The target is the metallopeptidase domain-containing protein from an archaeon of the TACK group, or possibly one domain of it. The binder is a nanobody, and residues in both chains are numbered sequentially from the first one shown.

Target sequence: MALAEELDRCKDFGDVFEIVKRSVYQVIGRRRAGLSLYLANLPANVGAFHQVGSNSIVVNKALLEAVEKSPRTRREKNAFVYSVLLHEYLHSLGYVDEAEARRIALNVARKSFGESHASARMCSPPGPLAFFPEFAGVKSRFTGEFEIVRDFDRAQLGHLA

Starting nanobody: EVQLVESGGGLVQPGGSLRLSCAASDYTFSTYAMGWYRQAPGKGREFVAAISRYEIAPYADSVKGRFTISRDNSKNTVYLQMNSLRAEDTAVYYCAAIEPNDDGDDYWGQGTQVTVSS

This is the structural model for those sequences.
Amino acid sequence: MALAEELDRCKDFGDVFEIVKRSVYQVIGRRRAGLSLYLANLPANVGAFHQVGSNSIVVNKALLEAVEKSPRTRREKNAFVYSVLLHEYLHSLGYVDEAEARRIALNVARKSFGESHASARMCSPPGPLAFFPEFAGVKSRFTGEFEIVRDFDRAQLGHLA
Amino acid sequence: EVQLVESGGGLVQPGGSLRLSCAASDYTFSTYAMGWYRQAPGKGREFVAAISRYEIAPYADSVKGRFTISRDNSKNTVYLQMNSLRAEDTAVYYCAAIEPNDDGDDYWGQGTQVTVSS
Repeated sequence: MALAEELDRCKDFGDVFEIVKRSVYQVIGRRRAGLSLYLANLPANVGAFHQVGSNSIVVNKALLEAVEKSPRTRREKNAFVYSVLLHEYLHSLGYVDEAEARRIALNVARKSFGESHASARMCSPPGPLAFFPEFAGVKSRFTGEFEIVRDFDRAQLGHLA
Repeated sequence: EVQLVESGGGLVQPGGSLRLSCAASDYTFSTYAMGWYRQAPGKGREFVAAISRYEIAPYADSVKGRFTISRDNSKNTVYLQMNSLRAEDTAVYYCAAIEPNDDGDDYWGQGTQVTVSS
């Protein structure tokens, strides 16, 4: 099944993250395990971040809520989550330079979905936040509160058998 | 009440660097999240970076990888290291002490001008 069709069927962050990990592995041969996802309210011009030296990805809860309420297609909503997680996953693999991470993310998305797919377009300059004019109305402060997302980074069960 | 004084602004060429400092007058500095915001002429105030009391530091997407926020609680000071500066970084930069409460008022400095120009 094509990755684009699998992305359209994603129901939660764990589903999307499996596609992120698979697409990165297929294109550049890198992978890791042991990541946790947190949601936090952040200012509207912050999509996500990965704290250096941690096992955590933090995504802006206020932006995710705005995306969910938007008139965008399921593909565009899932592509937003994919593009944001992909960038931070690459940081977690050691690609700490922003320009390098963005170039790799674009290459992975293009090879996995094609240049016209929402994921590849969102990984192109100026990045995924530009695709959502709805974000201009989001008012959110960094409060320091975090919410963990359960069942985010799934181990492959086959290697346990 | 927290009083905040920014310094380190100035004129710099594209590709250059500046380091902003913000000194706080309050002994409870270590309990605040500290932040930097900026305002270009004719625009609203825009978030740049923040650092929690546990040193968790979100950045605006437009400055990620170029700017680094840090804090030194022994000096009641927060810093913004700005590298690879661009013309669009030109603004008055404001330091903020961010109230930990959902409904608290933040405290602001008077701002320091950063100009990136040939």

Every structure described here is a computed model, and each judgement about binding was drawn from those models rather than from an experiment.

## Round 1: positions 33 and 58

The first mutations were Ala33Ser in CDR1 and Pro58Ala in CDR2. For the double variant, the predicted strength of binding shrank, so the starting design remained the current lead. Pro58 had packed against the target's Leu42, Phe49 and Phe142, whereas Ala58 kept only Phe49. The nearby backbone hydrogen bond from Ala57 to the target's Gln51 also disappeared. Ser33 did gain side-chain hydrogen bonds to the backbone of the target's Phe142 and Thr143. The likeliest reading is that these did not repay the nonpolar contact lost around position 58.

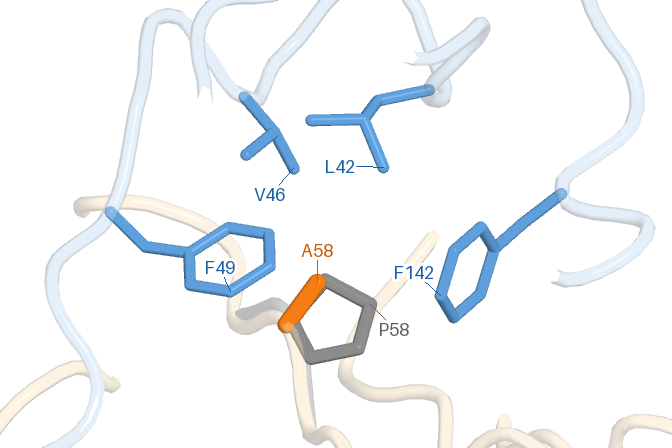
Pro58Ala in close-up, with the old side chain in gray, the new one in orange and the target's Leu42, Val46, Phe49 and Phe142 in blue. In every panel, a dashed line is a polar contact in that particular model; a bond that most other predictions lack is treated as absent in the text.

## Round 2: positions 58 and 59

Next came Pro58Ser and Tyr59His, neighbours in CDR2. This variant was predicted to bind the target much less tightly than the current lead, and it was dropped. Pro58 had its three nonpolar partners on the target, while Tyr59 made only slight contact with the target's Val46. The model of the variant was too uncertain to read new contacts from. A polar serine is probably a poor replacement for proline among leucine and phenylalanine side chains, though the histidine changed at the same time.

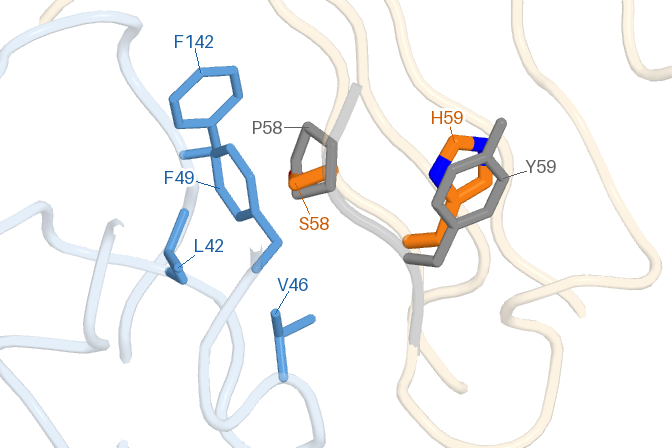
Pro58Ser and Tyr59His beside the target's Leu42, Val46, Phe49 and Phe142.

## Round 3: positions 57, 58, 98 and 106

Four mutations were made together: Ala57Ile and Pro58Ala in CDR2, and Ile98Tyr and Asp106Gln in CDR3. The binder bearing them was predicted to stick to the target better than the current lead, and all four were carried forward. The nanobody settled into a shifted pose. Ile57 now packed on the target's Phe49, Ala58 on Leu42 and Phe146, and Tyr98 on Phe142, Thr143 and Gly144, where Ile98 had made only glancing contact. The price was the salt bridge from Asp106 to the target's Arg141; Gln106 only brushed Phe142. The added nonpolar and aromatic surface may have outweighed that loss, but the four effects cannot be separated.

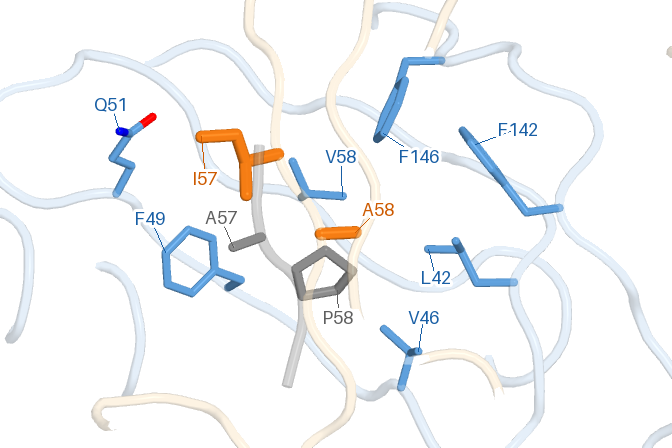
Pro58Ala and Ala57Ile near the target's Leu42, Val46, Phe49, Gln51, Val58, Phe142 and Phe146.

## Round 4: positions 52, 55, 59 and 104

This round combined Ser52Thr, Glu55Asp and Tyr59Phe in CDR2 with Gly104Asn in CDR3. Under these mutations, predicted binding to the target was far worse, and the current lead stood. In that lead, Ser52 packed on the target's Phe146 and Tyr59 on Phe49. Glu55 had no lasting contact, and Gly104 lay only lightly against Arg141 and Thr143. The variant gave no pose reliable enough to interpret, so the contacts cannot say which of these mostly modest substitutions did the damage.

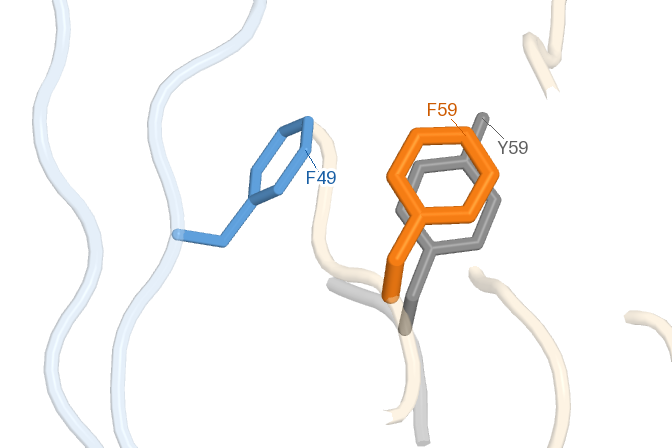
Tyr59Phe facing the target's Phe49.

## Round 5: positions 33, 57, 58 and 106

The mutations were Ala33Ser, Ile57Lys, Ala58Pro and Gln106Asp, the last two restoring starting residues. This variant was expected to lose a great deal of affinity for the target, and none of it was kept. Asp106 recovered its salt bridge with the target's Arg141, and Pro58 packed on Leu42 and Phe49. Lys57, however, gave up Ile57's packing on Phe49 for a backbone hydrogen bond to Gln51, and Ser33 lost Ala33's contact with Gly144. The pose shifted as well. A charged lysine probably suits the surface around Phe49 less well than isoleucine, and the regained salt bridge was evidently not enough to rescue the combination.

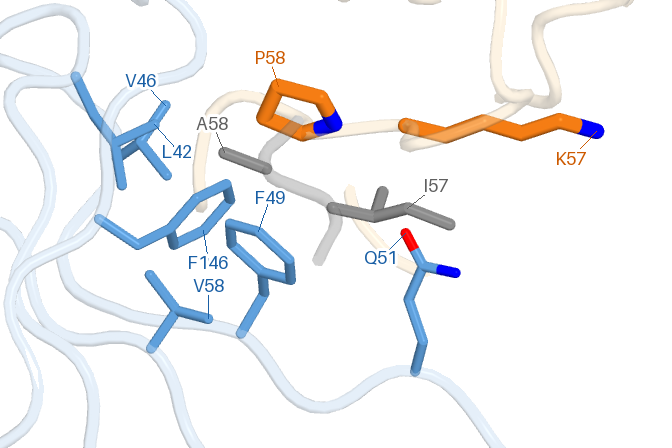
Ala58Pro and Ile57Lys near the target's Leu42, Val46, Phe49, Gln51, Val58 and Phe146.

## Round 6: positions 57 and 59

Two CDR2 mutations, Ile57Tyr and Tyr59Gln, were tried together. For this variant, the predicted strength of binding persisted, about level with the current lead, which was retained. Tyr57 kept the packing on the target's Phe49 and added both packing and a hydrogen bond to Gln51. Gln59 still lay against Phe49. Elsewhere, Phe47 lost its contact with the target's Phe142, and Ala58 exchanged Leu42 and Phe146 for Val58. Tyrosine offers both an aromatic face and a polar group, which may be why it was tolerated beside Phe49 and Gln51.

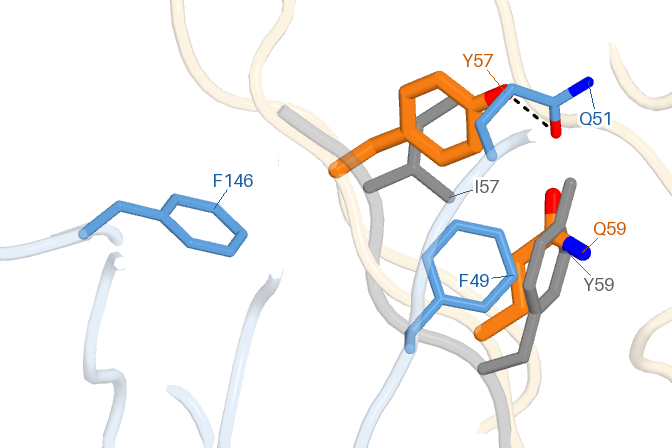
Ile57Tyr and Tyr59Gln beside the target's Phe49, Gln51 and Phe146.

## Round 7: positions 52, 57, 59 and 104

Here Ser52Arg, Ile57Phe and Tyr59Met in CDR2 were joined by Gly104Asn in CDR3. The variant was predicted to bind the target far less tightly than the current lead, and it went no further. Yet its contacts looked healthy: Arg52 still packed on the target's Phe146, Phe57 on Phe49 and Gln51, and Met59 on Phe49, while Asn104 gained a hydrogen bond to Arg141. Nothing in that list explains so large a drop.

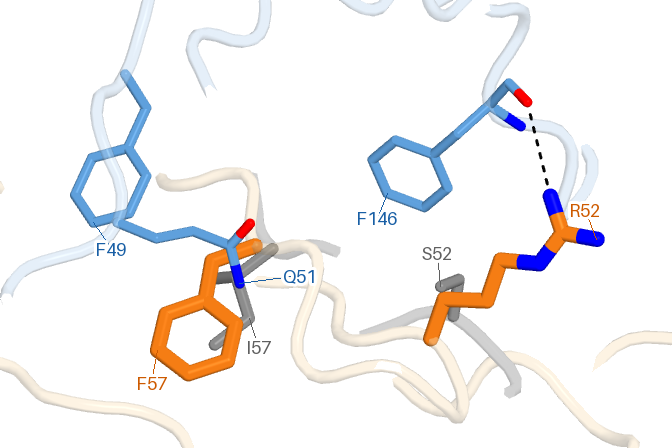
Ile57Phe and Ser52Arg beside the target's Phe49, Gln51 and Phe146.

## Round 8: positions 56, 59, 103 and 104

The set was Ile56Ala and Tyr59Asp in CDR2, with Asp103Asn and Gly104Glu in CDR3. The binder bearing it was predicted to stick to the target much worse than the current lead, which stayed in place. Ala56 still reached the target's Tyr38 and Phe146, as Ile56 had, but with a smaller side chain. Asn103 gained packing and a hydrogen bond to Glu145, and Lys64 gained a salt bridge with Glu98. Against that, Glu46 and Phe47 each lost a hydrogen bond to the target's Asn45, and Glu104 found no stable partner. One plausible contributor is Asp59, which set a negative charge against nonpolar Phe49.

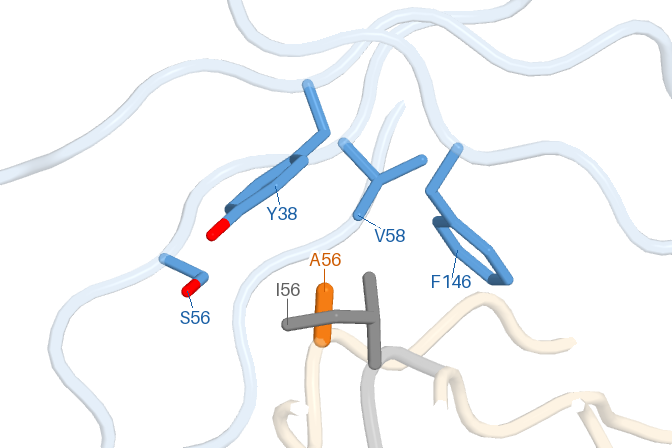
Ile56Ala near the target's Tyr38, Ser56, Val58 and Phe146.

## Round 9: positions 33, 50, 57 and 98

Ala33Asp in CDR1, Ala50Gln and Ile57Arg in CDR2, and Tyr98Phe in CDR3 were introduced together. Under these mutations, predicted binding to the target was worse, and the current lead held. Asp33 lost the contact with the target's Gly144, and Gln50 only grazed Phe142, on which Ala50 had packed. Arg57 replaced packing on Phe49 with a backbone hydrogen bond to Gln51. Phe98 left Phe142, Thr143 and Gly144 for Arg141 as the pose shifted. Placing charged or polar groups at three largely nonpolar contacts probably hurt, though no single mutation can be blamed.

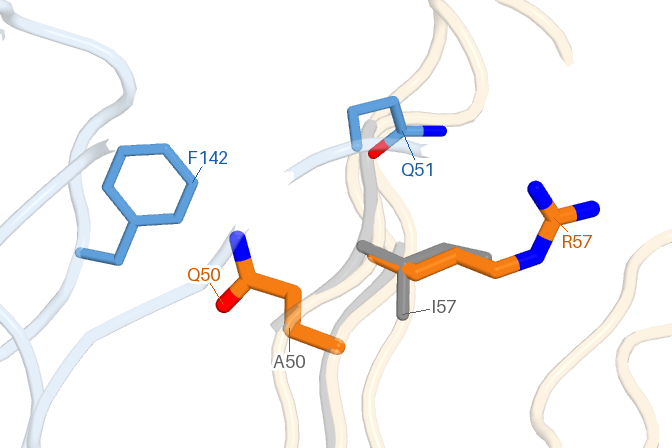
Ile57Arg and Ala50Gln near the target's Gln51 and Phe142, with the old binder laid onto the new pose.

## Round 10: positions 58 and 98

Larger side chains came in at two sites: Ala58Met in CDR2 and Tyr98Trp in CDR3. This variant was expected to lose much of its affinity for the target, so Ala58 and Tyr98 stayed. Met58 packed on the target's Leu42, Phe49 and Phe142, a broader set than Ala58 had. Trp98 made a side-chain hydrogen bond to the backbone of Phe142 but lost Tyr98's packing there and on Thr143 and Gly144. The pose moved, and Phe47 lost its contact with Leu42. The extra bulk may have been hard to accommodate without disturbing neighbouring contacts.

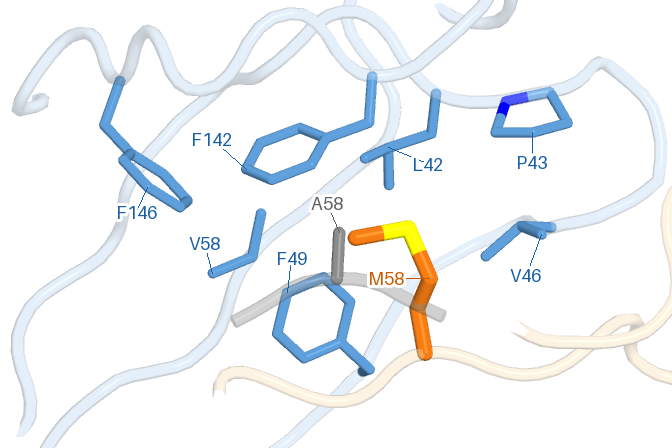
Ala58Met near the target's Leu42, Pro43, Val46, Phe49, Val58, Phe142 and Phe146.

## Round 11: positions 98 and 106

Two CDR3 mutations followed, Tyr98Glu and Gln106Asp. For this variant, the predicted strength of binding shrank severely, and the current lead was unchanged. Tyr98 had packed on the target's Phe142, Thr143 and Gly144; Gln106 had made only light contact with Phe142. No trustworthy pose emerged, so it is unclear whether Asp106 met Arg141 again. Glutamate lacks tyrosine's aromatic surface, which probably matters next to Phe142.

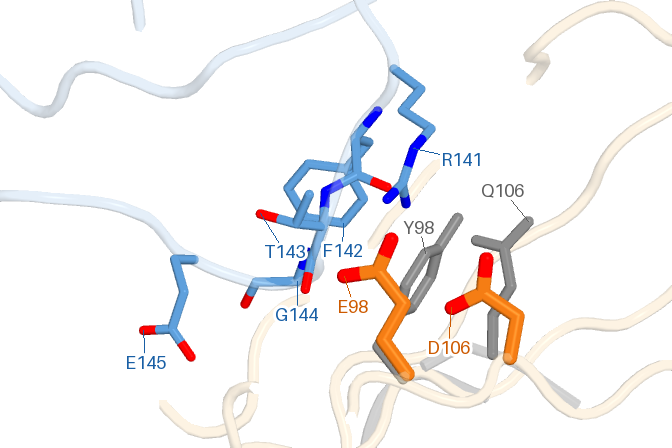
Tyr98Glu and Gln106Asp near the target's Arg141, Phe142, Thr143, Gly144 and Glu145, with the variant laid onto the earlier design's pose.

## Round 12: positions 33, 55, 57 and 59

This round brought Ala33Pro in CDR1 and Glu55Tyr, Ile57Asp and Tyr59Ser in CDR2. The variant was predicted to bind the target far less tightly than the current lead, and it was set aside. Asp57 made a hydrogen bond to the target's Gln51 but lost Ile57's packing on Phe49. Ser59 also left Phe49, touching Val46 only lightly. Pro33 had weak contact with Phe142 and Gly144, and Tyr55 found no steady partner. Two small polar or charged residues probably could not replace the nonpolar cover over Phe49.

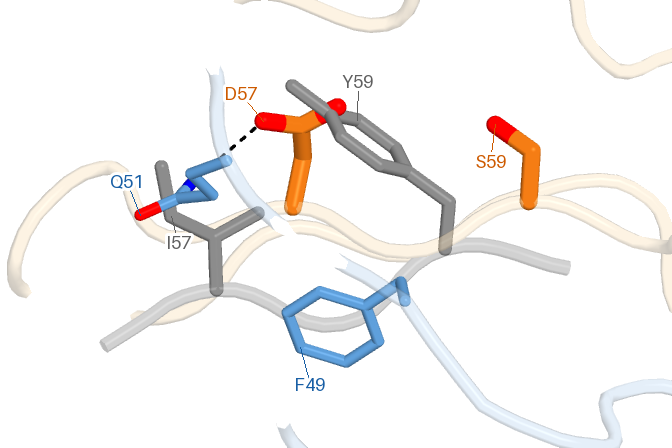
Ile57Asp and Tyr59Ser beside the target's Phe49 and Gln51.

## Round 13: positions 98 and 105

Tyr98Thr and Asp105Glu were both in CDR3. The binder bearing them was predicted to stick to the target much worse than the current lead, and neither was adopted. Asp105 had no steady contact to lose, while Tyr98 had its packing on the target's Phe142, Thr143 and Gly144. The new pose was too uncertain to interpret. Threonine is smaller and not aromatic, so lost cover over Phe142 is a reasonable suspicion.

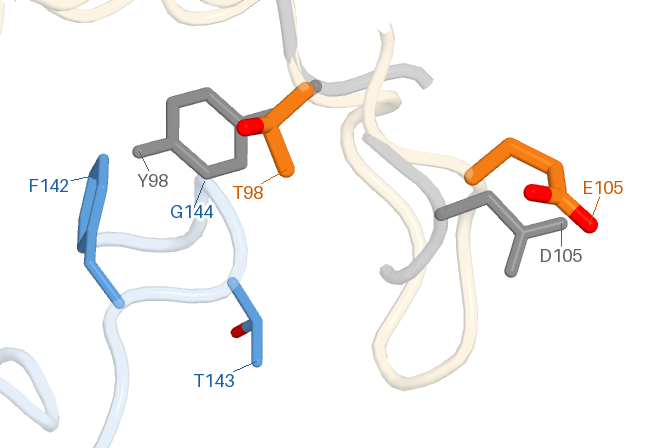
Tyr98Thr and Asp105Glu near the target's Phe142, Thr143 and Gly144, with the variant laid onto the earlier design's pose.

## Round 14: positions 33 and 106

Ala33Ser in CDR1 was paired with Gln106Arg in CDR3. Under these mutations, predicted binding to the target was essentially unaffected, and the current lead was kept. Ser33 retained the packing on the target's Gly144 and added a side-chain hydrogen bond to its backbone. Arg106 came close to the target's Arg141, placing like charges together. A gain at one site may have been cancelled by repulsion at the other, though the pair does not isolate either effect.

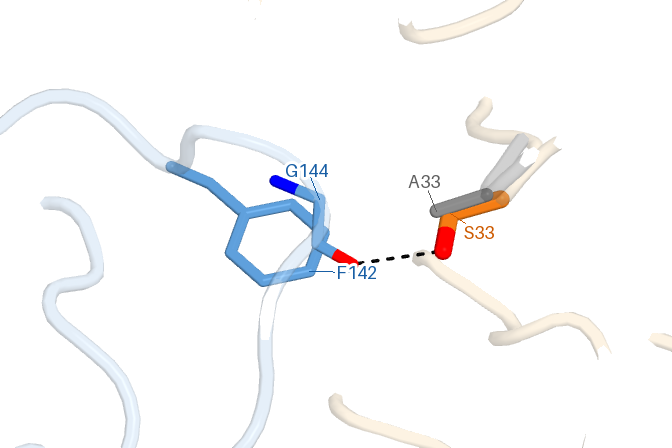
Ala33Ser beside the target's Phe142 and Gly144.

## Round 15: positions 59 and 98

The next pair was Tyr59Arg in CDR2 and Tyr98Leu in CDR3. This variant was expected to lose much of its affinity for the target, and the current lead remained. Arg59 spread into faint contacts with the target's Val46, Phe49, His50 and Gln51 instead of packing firmly on Phe49. Leu98 kept Phe142 but lost Thr143 and Gly144. Leucine is nonpolar but smaller than tyrosine and not aromatic, which may explain its narrower reach.

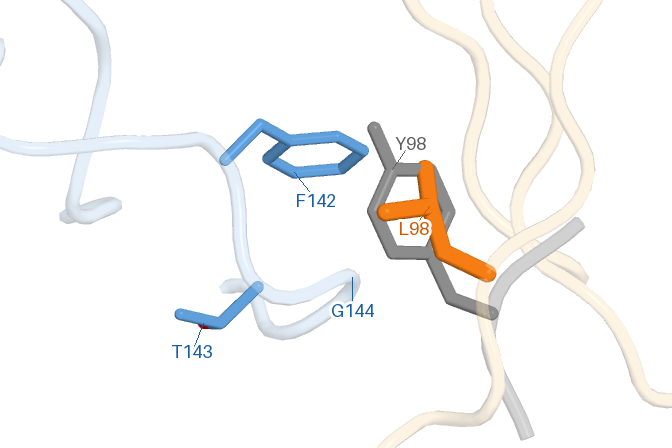
Tyr98Leu near the target's Phe142, Thr143 and Gly144.

## Round 16: positions 33 and 59

Ala33Ser in CDR1 was now combined with Tyr59Leu in CDR2. For this variant, the predicted strength of binding grew, and both mutations entered the current lead. Ser33 packed on the target's Phe142 and Gly144 and made a side-chain hydrogen bond to the Gly144 backbone. Leu59 kept Tyr59's place on Phe49, and Lys64 gained a salt bridge with the target's Glu98. Leucine's nonpolar side chain suits Phe49, but the gain belongs to the pair.

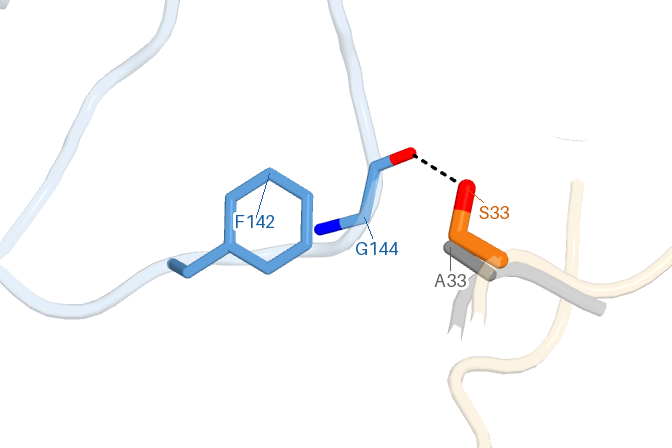
Ala33Ser beside the target's Phe142 and Gly144.

## Round 17: positions 52 and 57

Ser52Pro and Ile57Gln, both in CDR2, were tested on the new lead. The variant was predicted to bind the target far less tightly, and both were rejected. Pro52 still packed on the target's Phe146. Gln57 still lay on Phe49 and Gln51, even adding a hydrogen bond to Gln51. Ala58 lost Phe146, however, and Lys64 lost its salt bridge with Glu98. Those losses fit the direction of the change, but hardly account for its size.

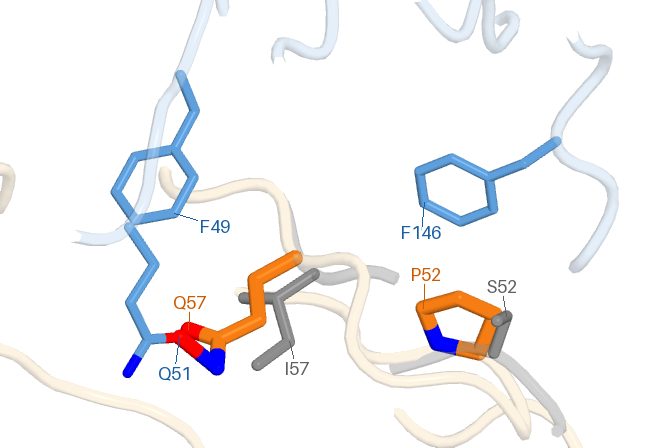
Ile57Gln and Ser52Pro beside the target's Phe49, Gln51 and Phe146.

## Round 18: positions 33, 59, 98 and 101

The mutations were Ser33Glu in CDR1, Leu59Met in CDR2, and Tyr98Lys and Asn101Gln in CDR3. The binder bearing them was predicted to stick to the target much worse than the current lead, which was left intact. Ser33 and Tyr98 had both packed on the target's Phe142 and Gly144, Leu59 had packed on Phe49, and Asn101 had only skimmed Glu145. No dependable pose was available for the variant. Charged residues at 33 and 98 probably suit that patch poorly, but four changes were made at once.

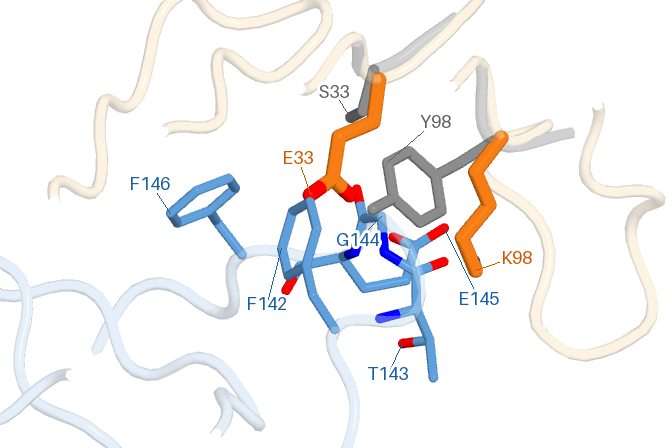
Tyr98Lys and Ser33Glu near the target's Phe142, Thr143, Gly144, Glu145 and Phe146, with the variant laid onto the earlier design's pose.

## The final design

The best design was the one from round 16, carrying Ala33Ser, Ala57Ile, Pro58Ala, Tyr59Leu, Ile98Tyr and Asp106Gln relative to the start. It was predicted to bind far better than the starting nanobody.

Final nanobody: EVQLVESGGGLVQPGGSLRLSCAASDYTFSTYSMGWYRQAPGKGREFVAAISRYEIIALADSVKGRFTISRDNSKNTVYLQMNSLRAEDTAVYYCAAYEPNDDGDQYWGQGTQVTVSS

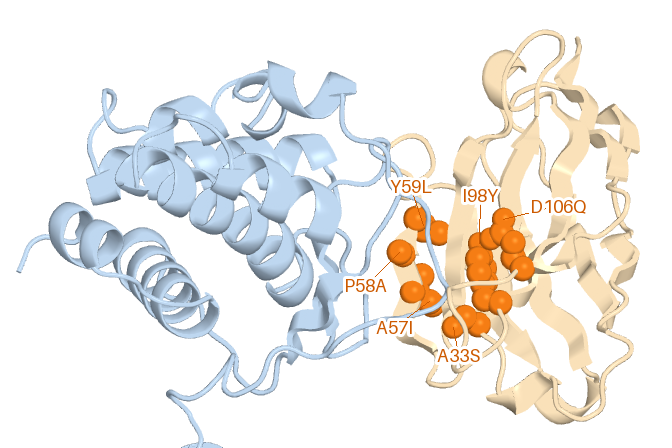
The whole final complex, with the target in pale blue, the binder in pale orange and the side chains that differ from the start as orange spheres.

## What this target wants from a binder

The predictions favor a nonpolar CDR2 surface over the target's Leu42, Phe49 and Phe146. Position 57 did best with isoleucine, and tyrosine held level alongside Tyr59Gln; variants with lysine, arginine, aspartate or glutamine there all fell back. So did the one with phenylalanine, so a nonpolar side chain alone is no guarantee. Leucine is the favored choice at 59, while aspartate, serine and arginine appeared only in losing combinations. Position 58 favored small alanine once Ile57 and Tyr98 were present, but alanine did not help in the first round, so its value seems to depend on its surroundings. Ile56 and Ser52 are best left alone, although their replacements were never tested singly.

At position 98, the predictions favor tyrosine against Phe142, Thr143 and Gly144. Every replacement tried there, aromatic, nonpolar, polar or charged, came in a weaker variant, always with other mutations. Serine at 33 can add a hydrogen bond to the Gly144 backbone, but its results varied with its partners; aspartate, glutamate and proline there came only with losses.

In the framework, the final model keeps Phe47 on a largely nonpolar patch, Asp61 bonded to Asn45 and Gly47, and Lys64 paired with Glu88 and Glu98. These were never mutated, so they are sensible to preserve rather than proven essential. A salt bridge to Arg141 from position 106 looks dispensable, since the lead improved without it and restoring it did not rescue a weaker combination. Above all, the predictions warn against trading nonpolar cover over Phe49 or Phe142 for charge, even when a new hydrogen bond comes with it.